Student: The target is the dATP/dGTP diphosphohydrolase MazZ domain-containing protein.

Target sequence: MKQEFYDLAKKIADWHTVTFKDADKAGQLLKLDEEFDEWRAETADPEKQITELADCFIVAAALWFRFEAAIGMFTCKAIVKHCADADGELYDAIQKKMTINFNRSWKKQANGSYHH

Starting binder: MKKVSIEEIKSLLREALENPDKDNFRKLGKAFDNNSDRPVAISRRILYFAAEFFSEDDEEFKKDLKAFLKELLEILERA

In silico complex, binder last:
């Protein structure tokens, strides 16, 4: 797996730790299964399929680096391998989703200190 | 009522660890789909994914898959 995907997965897990303090491994595993079901239900639209796999990668990244689960490592690597001919599109899809997530977290902190 | 027992799943996991191939991963996925016990991990979907992308020539993939299967077997052994 290319280094840029390793770095991205670590960054996702750091974000997940700060954003979802009460999340646990069992809940994240259920979420991964849900995201795979959404991917399997997707039509033959390649862009939508990559978008669903990007969601799977984000969930699996937290399993890998926050919850130290081998399934998270395997899932991230398997997704990148599956998209080998379109890994640029996969990376861009993950980055787009994470840009929204990072901005949302930053906005909440700015609003949360409204009184001070 | 369960259709596939945890002991059957453990047996299939040991077989897949010894003989990693597409058929063994599909058997595992199907076994997890037919087990209603709460402790059985959601990894059933990832096992179908592993079967889809399995290649005998990819030693890194096999190593990572074995690490995942060992972790799952350890969880079930404690149950």
């Amino acid at each position: 797996m290319k280094q840029e995907f390793y770095d991205l997965a670590k960054k996702i897990a750091d974000w997940h730790t700060v954003t979802f303090k009460d999340a646990d491994k069992a809940g994240q595993l259920l979420k991964l299964d849900e995201e795979f079901d959404e991917w399997r239900a997707e039509t033959a639209d390649p862009e939508k399929q990559i978008t669903e796999l990007a969601d799977c990668f984000i969930v699996a990244a937290a399993l890998w680096f926050r919850f130290e689960a081998a399934i998270g490592m395997f899932t991230c690597k398997a997704i990148v391998k599956h998209c080998a001919d379109a890994d640029g599109e996969l990376y861009d899809a993950i980055q787009k989703k994470m840009t929204i997530n990072f901005n949302r977290s930053w906005k909440k902190q700015a609003n949360g200190s409204y009184h001070h | 009522m369960k259709k596939v027992s945890i002991e059957e799943i453990k047996s299939l996991l040991r077989e897949a660890l010894e003989n990693p191939d597409k058929d063994n991963f599909r058997k595992l996925g199907k076994a997890f789909d037919n087990n209603s016990d709460r402790p059985v991990a959601i990894s059933r979907r990832i096992l179908y994914f592993a079967a889809e992308f399995f290649s005998e020539d990819d030693e890194e993939f096999k190593k990572d898959l074995k690490a995942f299967l060992k972790e799952l077997l350890e969880i079930l052994e404690r149950a």

Tutor: All structures and binding effects here come from predictions, not laboratory measurements.

Student: Is the binder change Asp58His predicted to gain affinity?

Tutor: No, predicted affinity falls. Asp58, in a loop, forms a salt bridge with target Lys81, which a mostly neutral histidine is unlikely to replace. The variant cannot be placed reliably, so that explanation is tentative.

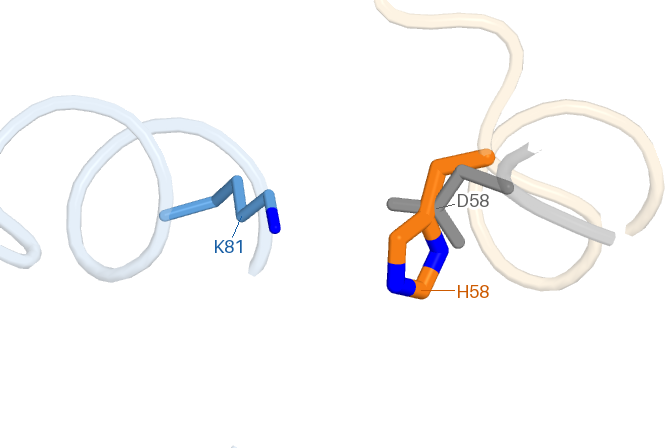
Asp58His near target Lys81, with the old side chain gray, the new one orange and target residues blue. Only one of the repeated predictions is pictured each time, with dashes for its possible hydrogen bonds; the discussion ignores those that don't recur across predictions.

Student: With Phe61Tyr and Glu71Phe, is binding expected to be tighter or looser?

Tutor: Much looser, in the prediction. In the binder's fourth helix, Phe61 lies against target Phe74 and Lys81, while Glu71 touches target Ala69 and Ala70 and hydrogen-bonds to the latter's backbone. The variant's position is uncertain, and neither change can be blamed alone.

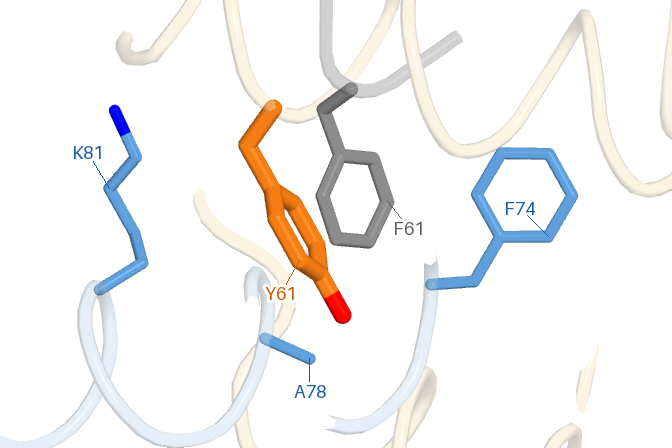
Phe61Tyr with target Phe74, Ala78 and Lys81.

Student: True or false: Phe49Leu strengthens predicted binding.

Tutor: True, and it becomes the reference. In the binder's third helix, Phe49 meets target Phe36, Trp39, Ala78 and Ile79; leucine keeps Trp39 and Ala78 and reaches His82. Its smaller size may let the helix settle differently: binder Ala41 now touches target Leu29, and binder Ser43 gains target Phe36 and a backbone hydrogen bond to Asp33. Binder Arg45, however, loses its salt bridge with target Asp37.

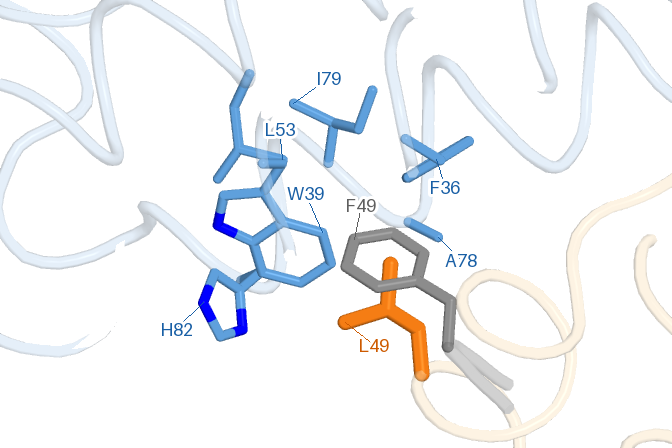
Phe49Leu among target Phe36, Trp39, Ala78, Ile79 and His82.

Student: Does Ala41Ile improve modelled binding?

Tutor: No, it's roughly neutral, so the reference stays. Binder Ala41 rests on target Leu29 and Leu30, whereas isoleucine only grazes Leu29, and the hydrogen bond from binder Ser43 disappears. Extra bulk buys no extra packing.

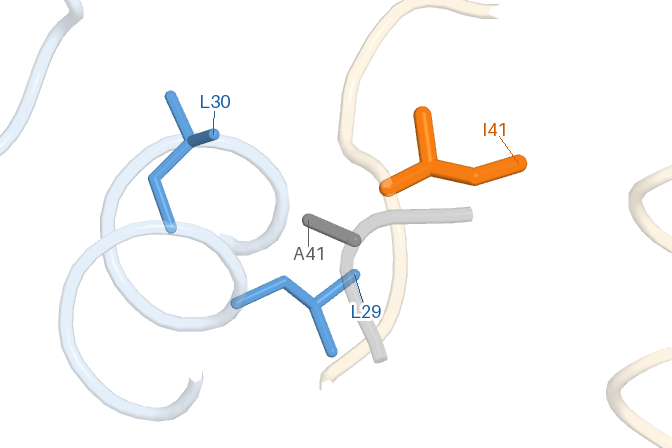
Ala41Ile beside target Leu29 and Leu30.

Student: Is the predicted effect of Asp58Trp on affinity positive, negative or null?

Tutor: Negative. Tryptophan finds no lasting partner. Binder Asp57 takes over the salt bridge with target Lys81, but amid other shifts, binder Arg38 loses target Asp33 and binder Ala41 leaves the target's leucines. Together with the histidine result, this suggests that position 58 benefits from its negative charge.

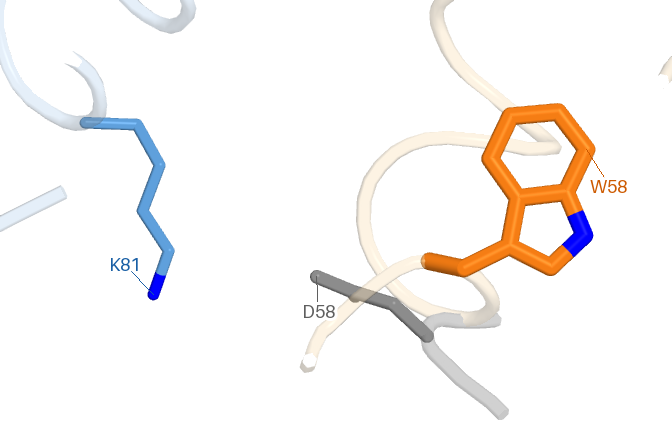
Asp58Trp near target Lys81.

Student: Would Arg45Gln, Ile46Val, Phe53Ile and Glu56Arg together hurt the predicted grip?

Tutor: No, they are expected to improve it, and all four enter the reference. Binder Arg45 sits near target Arg40, positive against positive; glutamine hydrogen-bonds to it instead, plausibly relieving repulsion. Binder Val46 keeps target Phe36 and Phe74 but gives up Thr75. Binder Ile53 adds target Ala78 to Lys81 and His82, while loop position 56 has no stable contact either way. Binder Arg44 also gains a salt bridge with target Asp33. The credit belongs to the set.

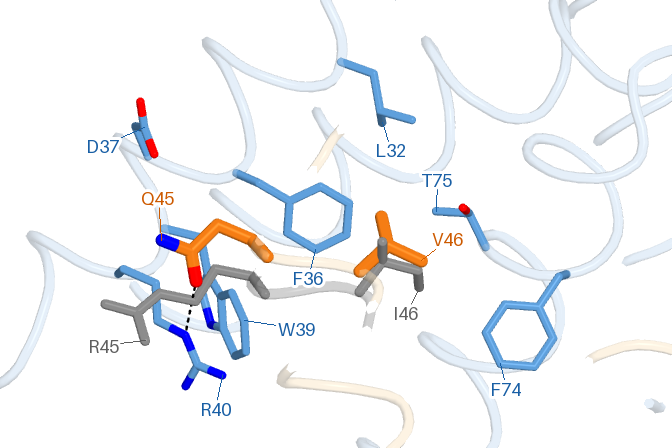
Arg45Gln and Ile46Val with target Phe36, Trp39, Arg40, Phe74 and Thr75.

Student: Is Glu71Gly computed to raise affinity?

Tutor: No, computed affinity drops sharply. Binder Glu71 hydrogen-bonds to the backbone of target Ala70 and Ile71, where a helix begins and exposed amide groups typically welcome a carboxylate. Glycine loses these bonds and the packing on target Ala69 and Ala70, and may also loosen the binder's own helix.

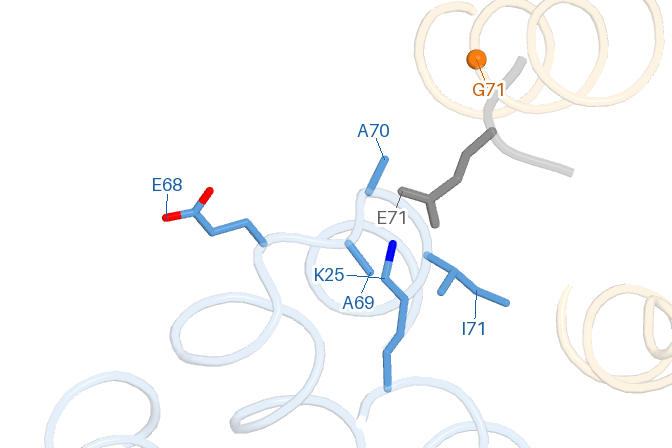
Glu71Gly beside target Ala69, Ala70 and Ile71.

Student: On the present reference, does Ala41Ile make predicted binding tighter or looser?

Tutor: Neither; it is expected to bind about as well, and alanine stays. Isoleucine keeps target Leu30 but not Leu29, and binder Leu49 slips off target Ile79. Again, the larger side chain offers no advantage.

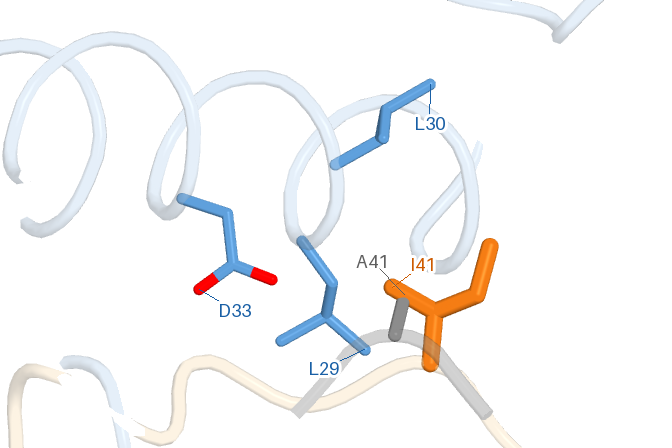
Ala41Ile with target Leu29, Leu30 and Asp33.

Student: True or false: Arg44Lys, Glu52Val, Asp64Met and Ala67Ile together strengthen modelled binding.

Tutor: False; it is modelled as far weaker. In the reference, binder Arg44 forms salt bridges with target Asp33 and Asp37, binder Glu52 with target Arg40, and binder Asp64 with target Lys77. Binder Ala67 just brushes target Ala70 and Met73. Removing the acids could be costly, but no dependable arrangement emerges and the changes cannot be separated.

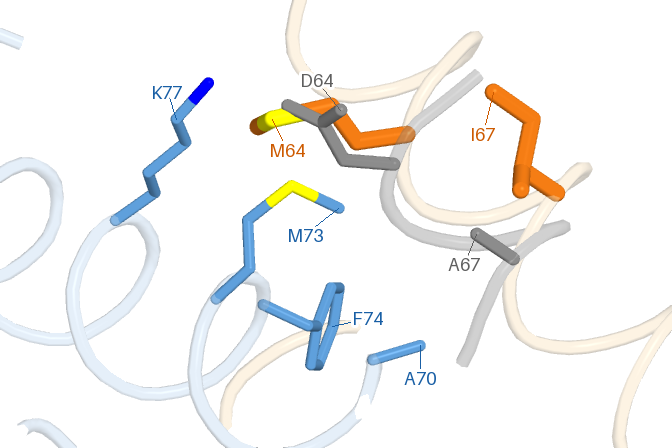
Asp64Met and Ala67Ile with target Ala70, Met73, Phe74 and Lys77.

Student: Does Phe61His improve predicted binding?

Tutor: No, it makes it much worse. Histidine keeps target Lys81 but loses Phe74, and binder Leu49 and Ile53 lose target Ile79 and His82, respectively. A new hydrogen bond from binder Glu52 to that histidine doesn't compensate. The smaller, more polar ring probably covers this hydrophobic patch poorly.

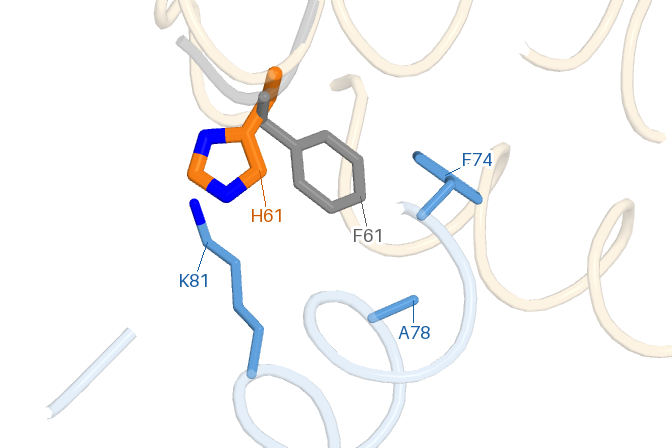
Phe61His with target Phe74, Ala78 and Lys81.

Student: Is the computed effect of Arg38Pro positive, negative or null?

Tutor: Positive, making this the reference. Binder Arg38 hardly reaches target Asp33, whereas proline sits against target Leu30. Binder Gln45 gains hydrogen bonds to the side chain and backbone of target Asp33, and binder Val46 reaches target Ile71, though binder Arg44 loses target Asp37. Proline often suits the start of a helix, and here it may also supply a compact nonpolar surface.

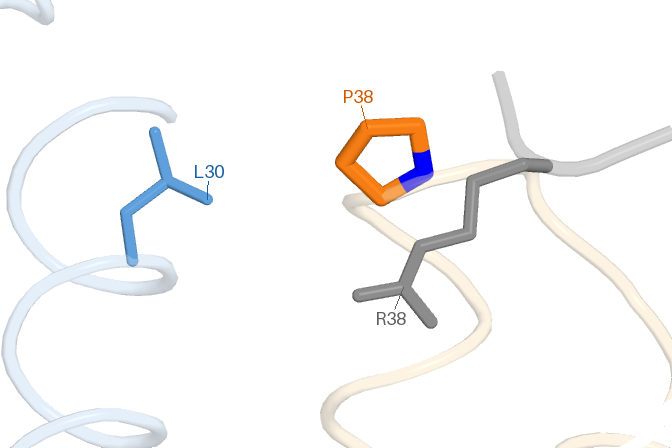
Arg38Pro beside target Leu30, with the old binder laid onto the new pose.

Student: Would Glu71Phe alone hurt the modelled grip?

Tutor: Yes, it is predicted to weaken it greatly. The ring touches target Ala70 but loses Ala69 and cannot make the backbone hydrogen bond. Since glycine and phenylalanine both fare badly, that bond probably matters more than bulk.

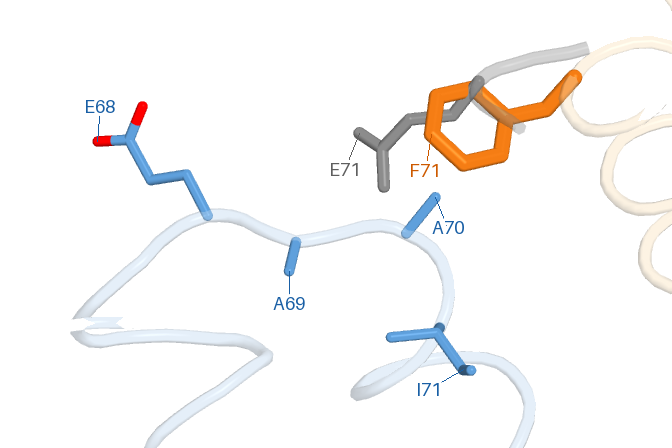
Glu71Phe with target Ala69, Ala70 and Ile71.

Student: Do Pro38Met, Ser55Lys, Asp64Gln and Phe68Leu yield a predicted affinity gain?

Tutor: No, a large predicted loss. In the reference, binder Pro38 contacts target Leu30, binder Ser55 skims target Lys81, binder Asp64 pairs with target Lys77, and binder Phe68 covers target Ile71 and Phe74. The variant has no trustworthy placement, so which change does the damage is unknown.

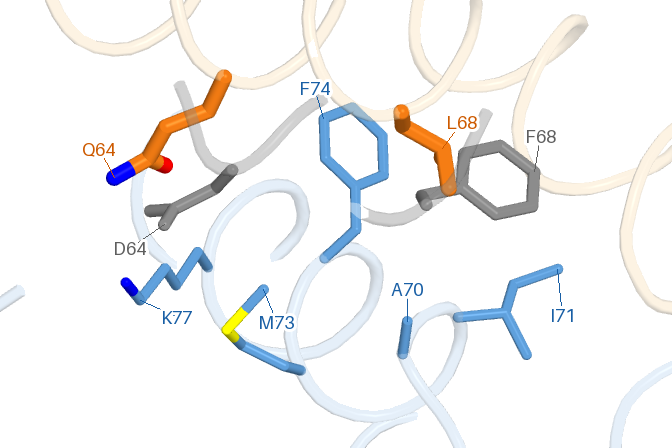
Asp64Gln and Phe68Leu with target Ile71, Met73, Phe74 and Lys77.

Student: Is Asp64Leu expected to bind more tightly or more loosely than the reference?

Tutor: Far more loosely, by prediction. Leucine still touches target Lys77 and trades Met73 for Phe74, but the salt bridge is gone, as is the one from binder Glu60 to the same lysine. Hydrophobic contact seems a poor substitute for charge here, consistent with the earlier steps that remove Asp64.

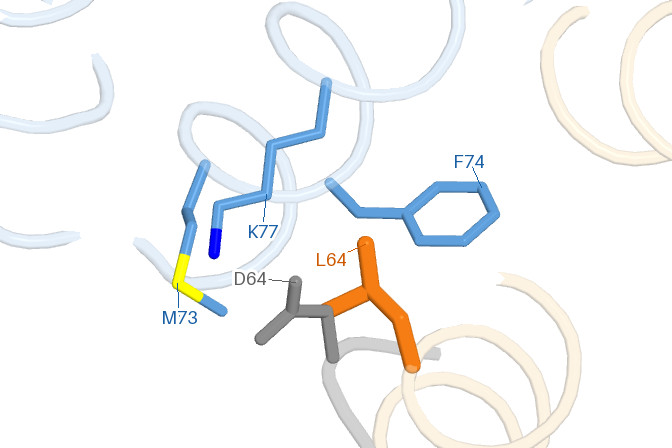
Asp64Leu with target Met73, Phe74 and Lys77.

Student: True or false: Arg44Glu, Phe61Leu, Phe68Leu and Glu71Val together strengthen predicted binding.

Tutor: False; predicted binding is much weaker. The binder swaps the partner of target Asp33 for a like charge, shrinks both aromatic residues on target Phe74, and gives up its hydrogen bond to target Ala70. Any of these could contribute, and the resulting structure is too uncertain to say more.

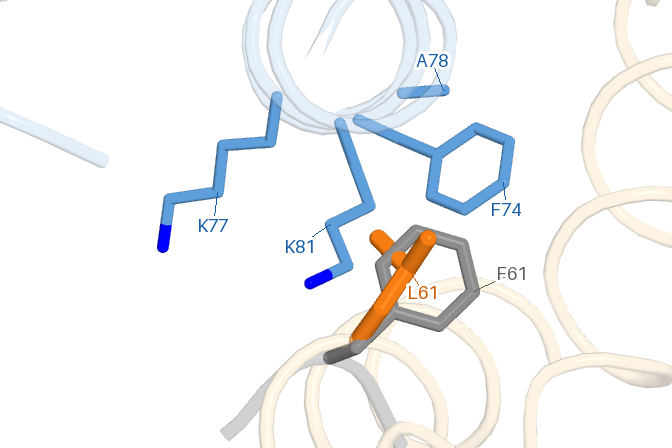
Phe61Leu with target Phe74, Lys77, Ala78 and Lys81.

Student: Do Ile42Ala and Ser55Asp improve computed binding?

Tutor: Yes, and both enter the reference. Binder Ile42 touches target Leu29, Leu30 and Asp33; alanine keeps only Leu29. Yet binder Pro38 gains target Ala26 and Leu29, and binder Gln45 nestles against target Asp33, so trimming may let the helix approach more closely. Asp55, like the serine, has only marginal contact with target Lys81, although its charge could help. Neither change is isolated.

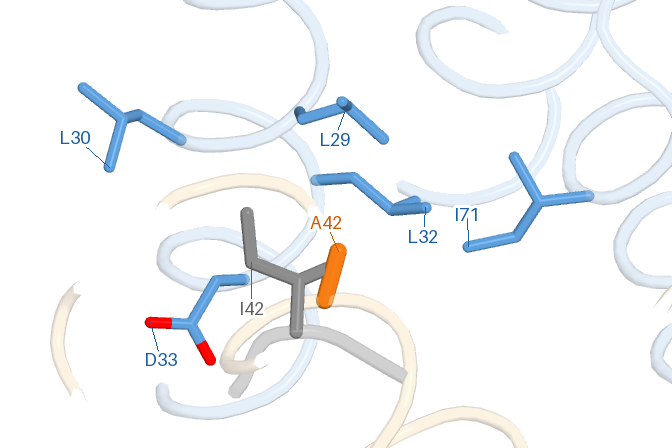
Ile42Ala with target Leu29, Leu30 and Asp33.

Student: Which design is best overall?

Tutor: This one, with a confidently modelled interface and predicted binding far better than the start. It carries Arg38Pro, Ile42Ala, Arg45Gln, Ile46Val, Phe49Leu, Phe53Ile, Ser55Asp and Glu56Arg.

Final binder: MKKVSIEEIKSLLREALENPDKDNFRKLGKAFDNNSDPPVAASRQVLYLAAEIFDRDDEEFKKDLKAFLKELLEILERA

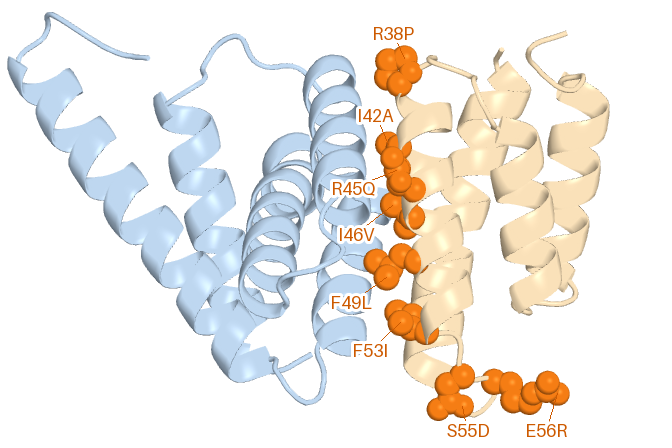
The final complex, with the target pale blue, the binder pale orange and side chains that differ from the start as orange spheres.

Student: What does this target want from a binder?

Tutor: The predictions favor compact nonpolar side chains along the binder's third helix: Pro38 and Ala42 at target Leu29, Val46 at target Ile71 and Phe74, and Leu49 and Ile53 around target Ala78 and His82. Binder Gln45 and Arg44 engage target Asp33, and binder Glu52 pairs with target Arg40. Only Pro38 and Leu49 have support from single changes.

On the fourth helix and preceding loop, they favor keeping Phe61 on target Phe74, alongside binder Leu65 and Phe68, with acids around that patch: Asp58 for target Lys81, Asp64 for target Lys77, and Glu71 for the backbone of target Ala70. Avoid trading those acids for uncharged residues or putting histidine at binder position 61, and expect nothing from isoleucine at 41.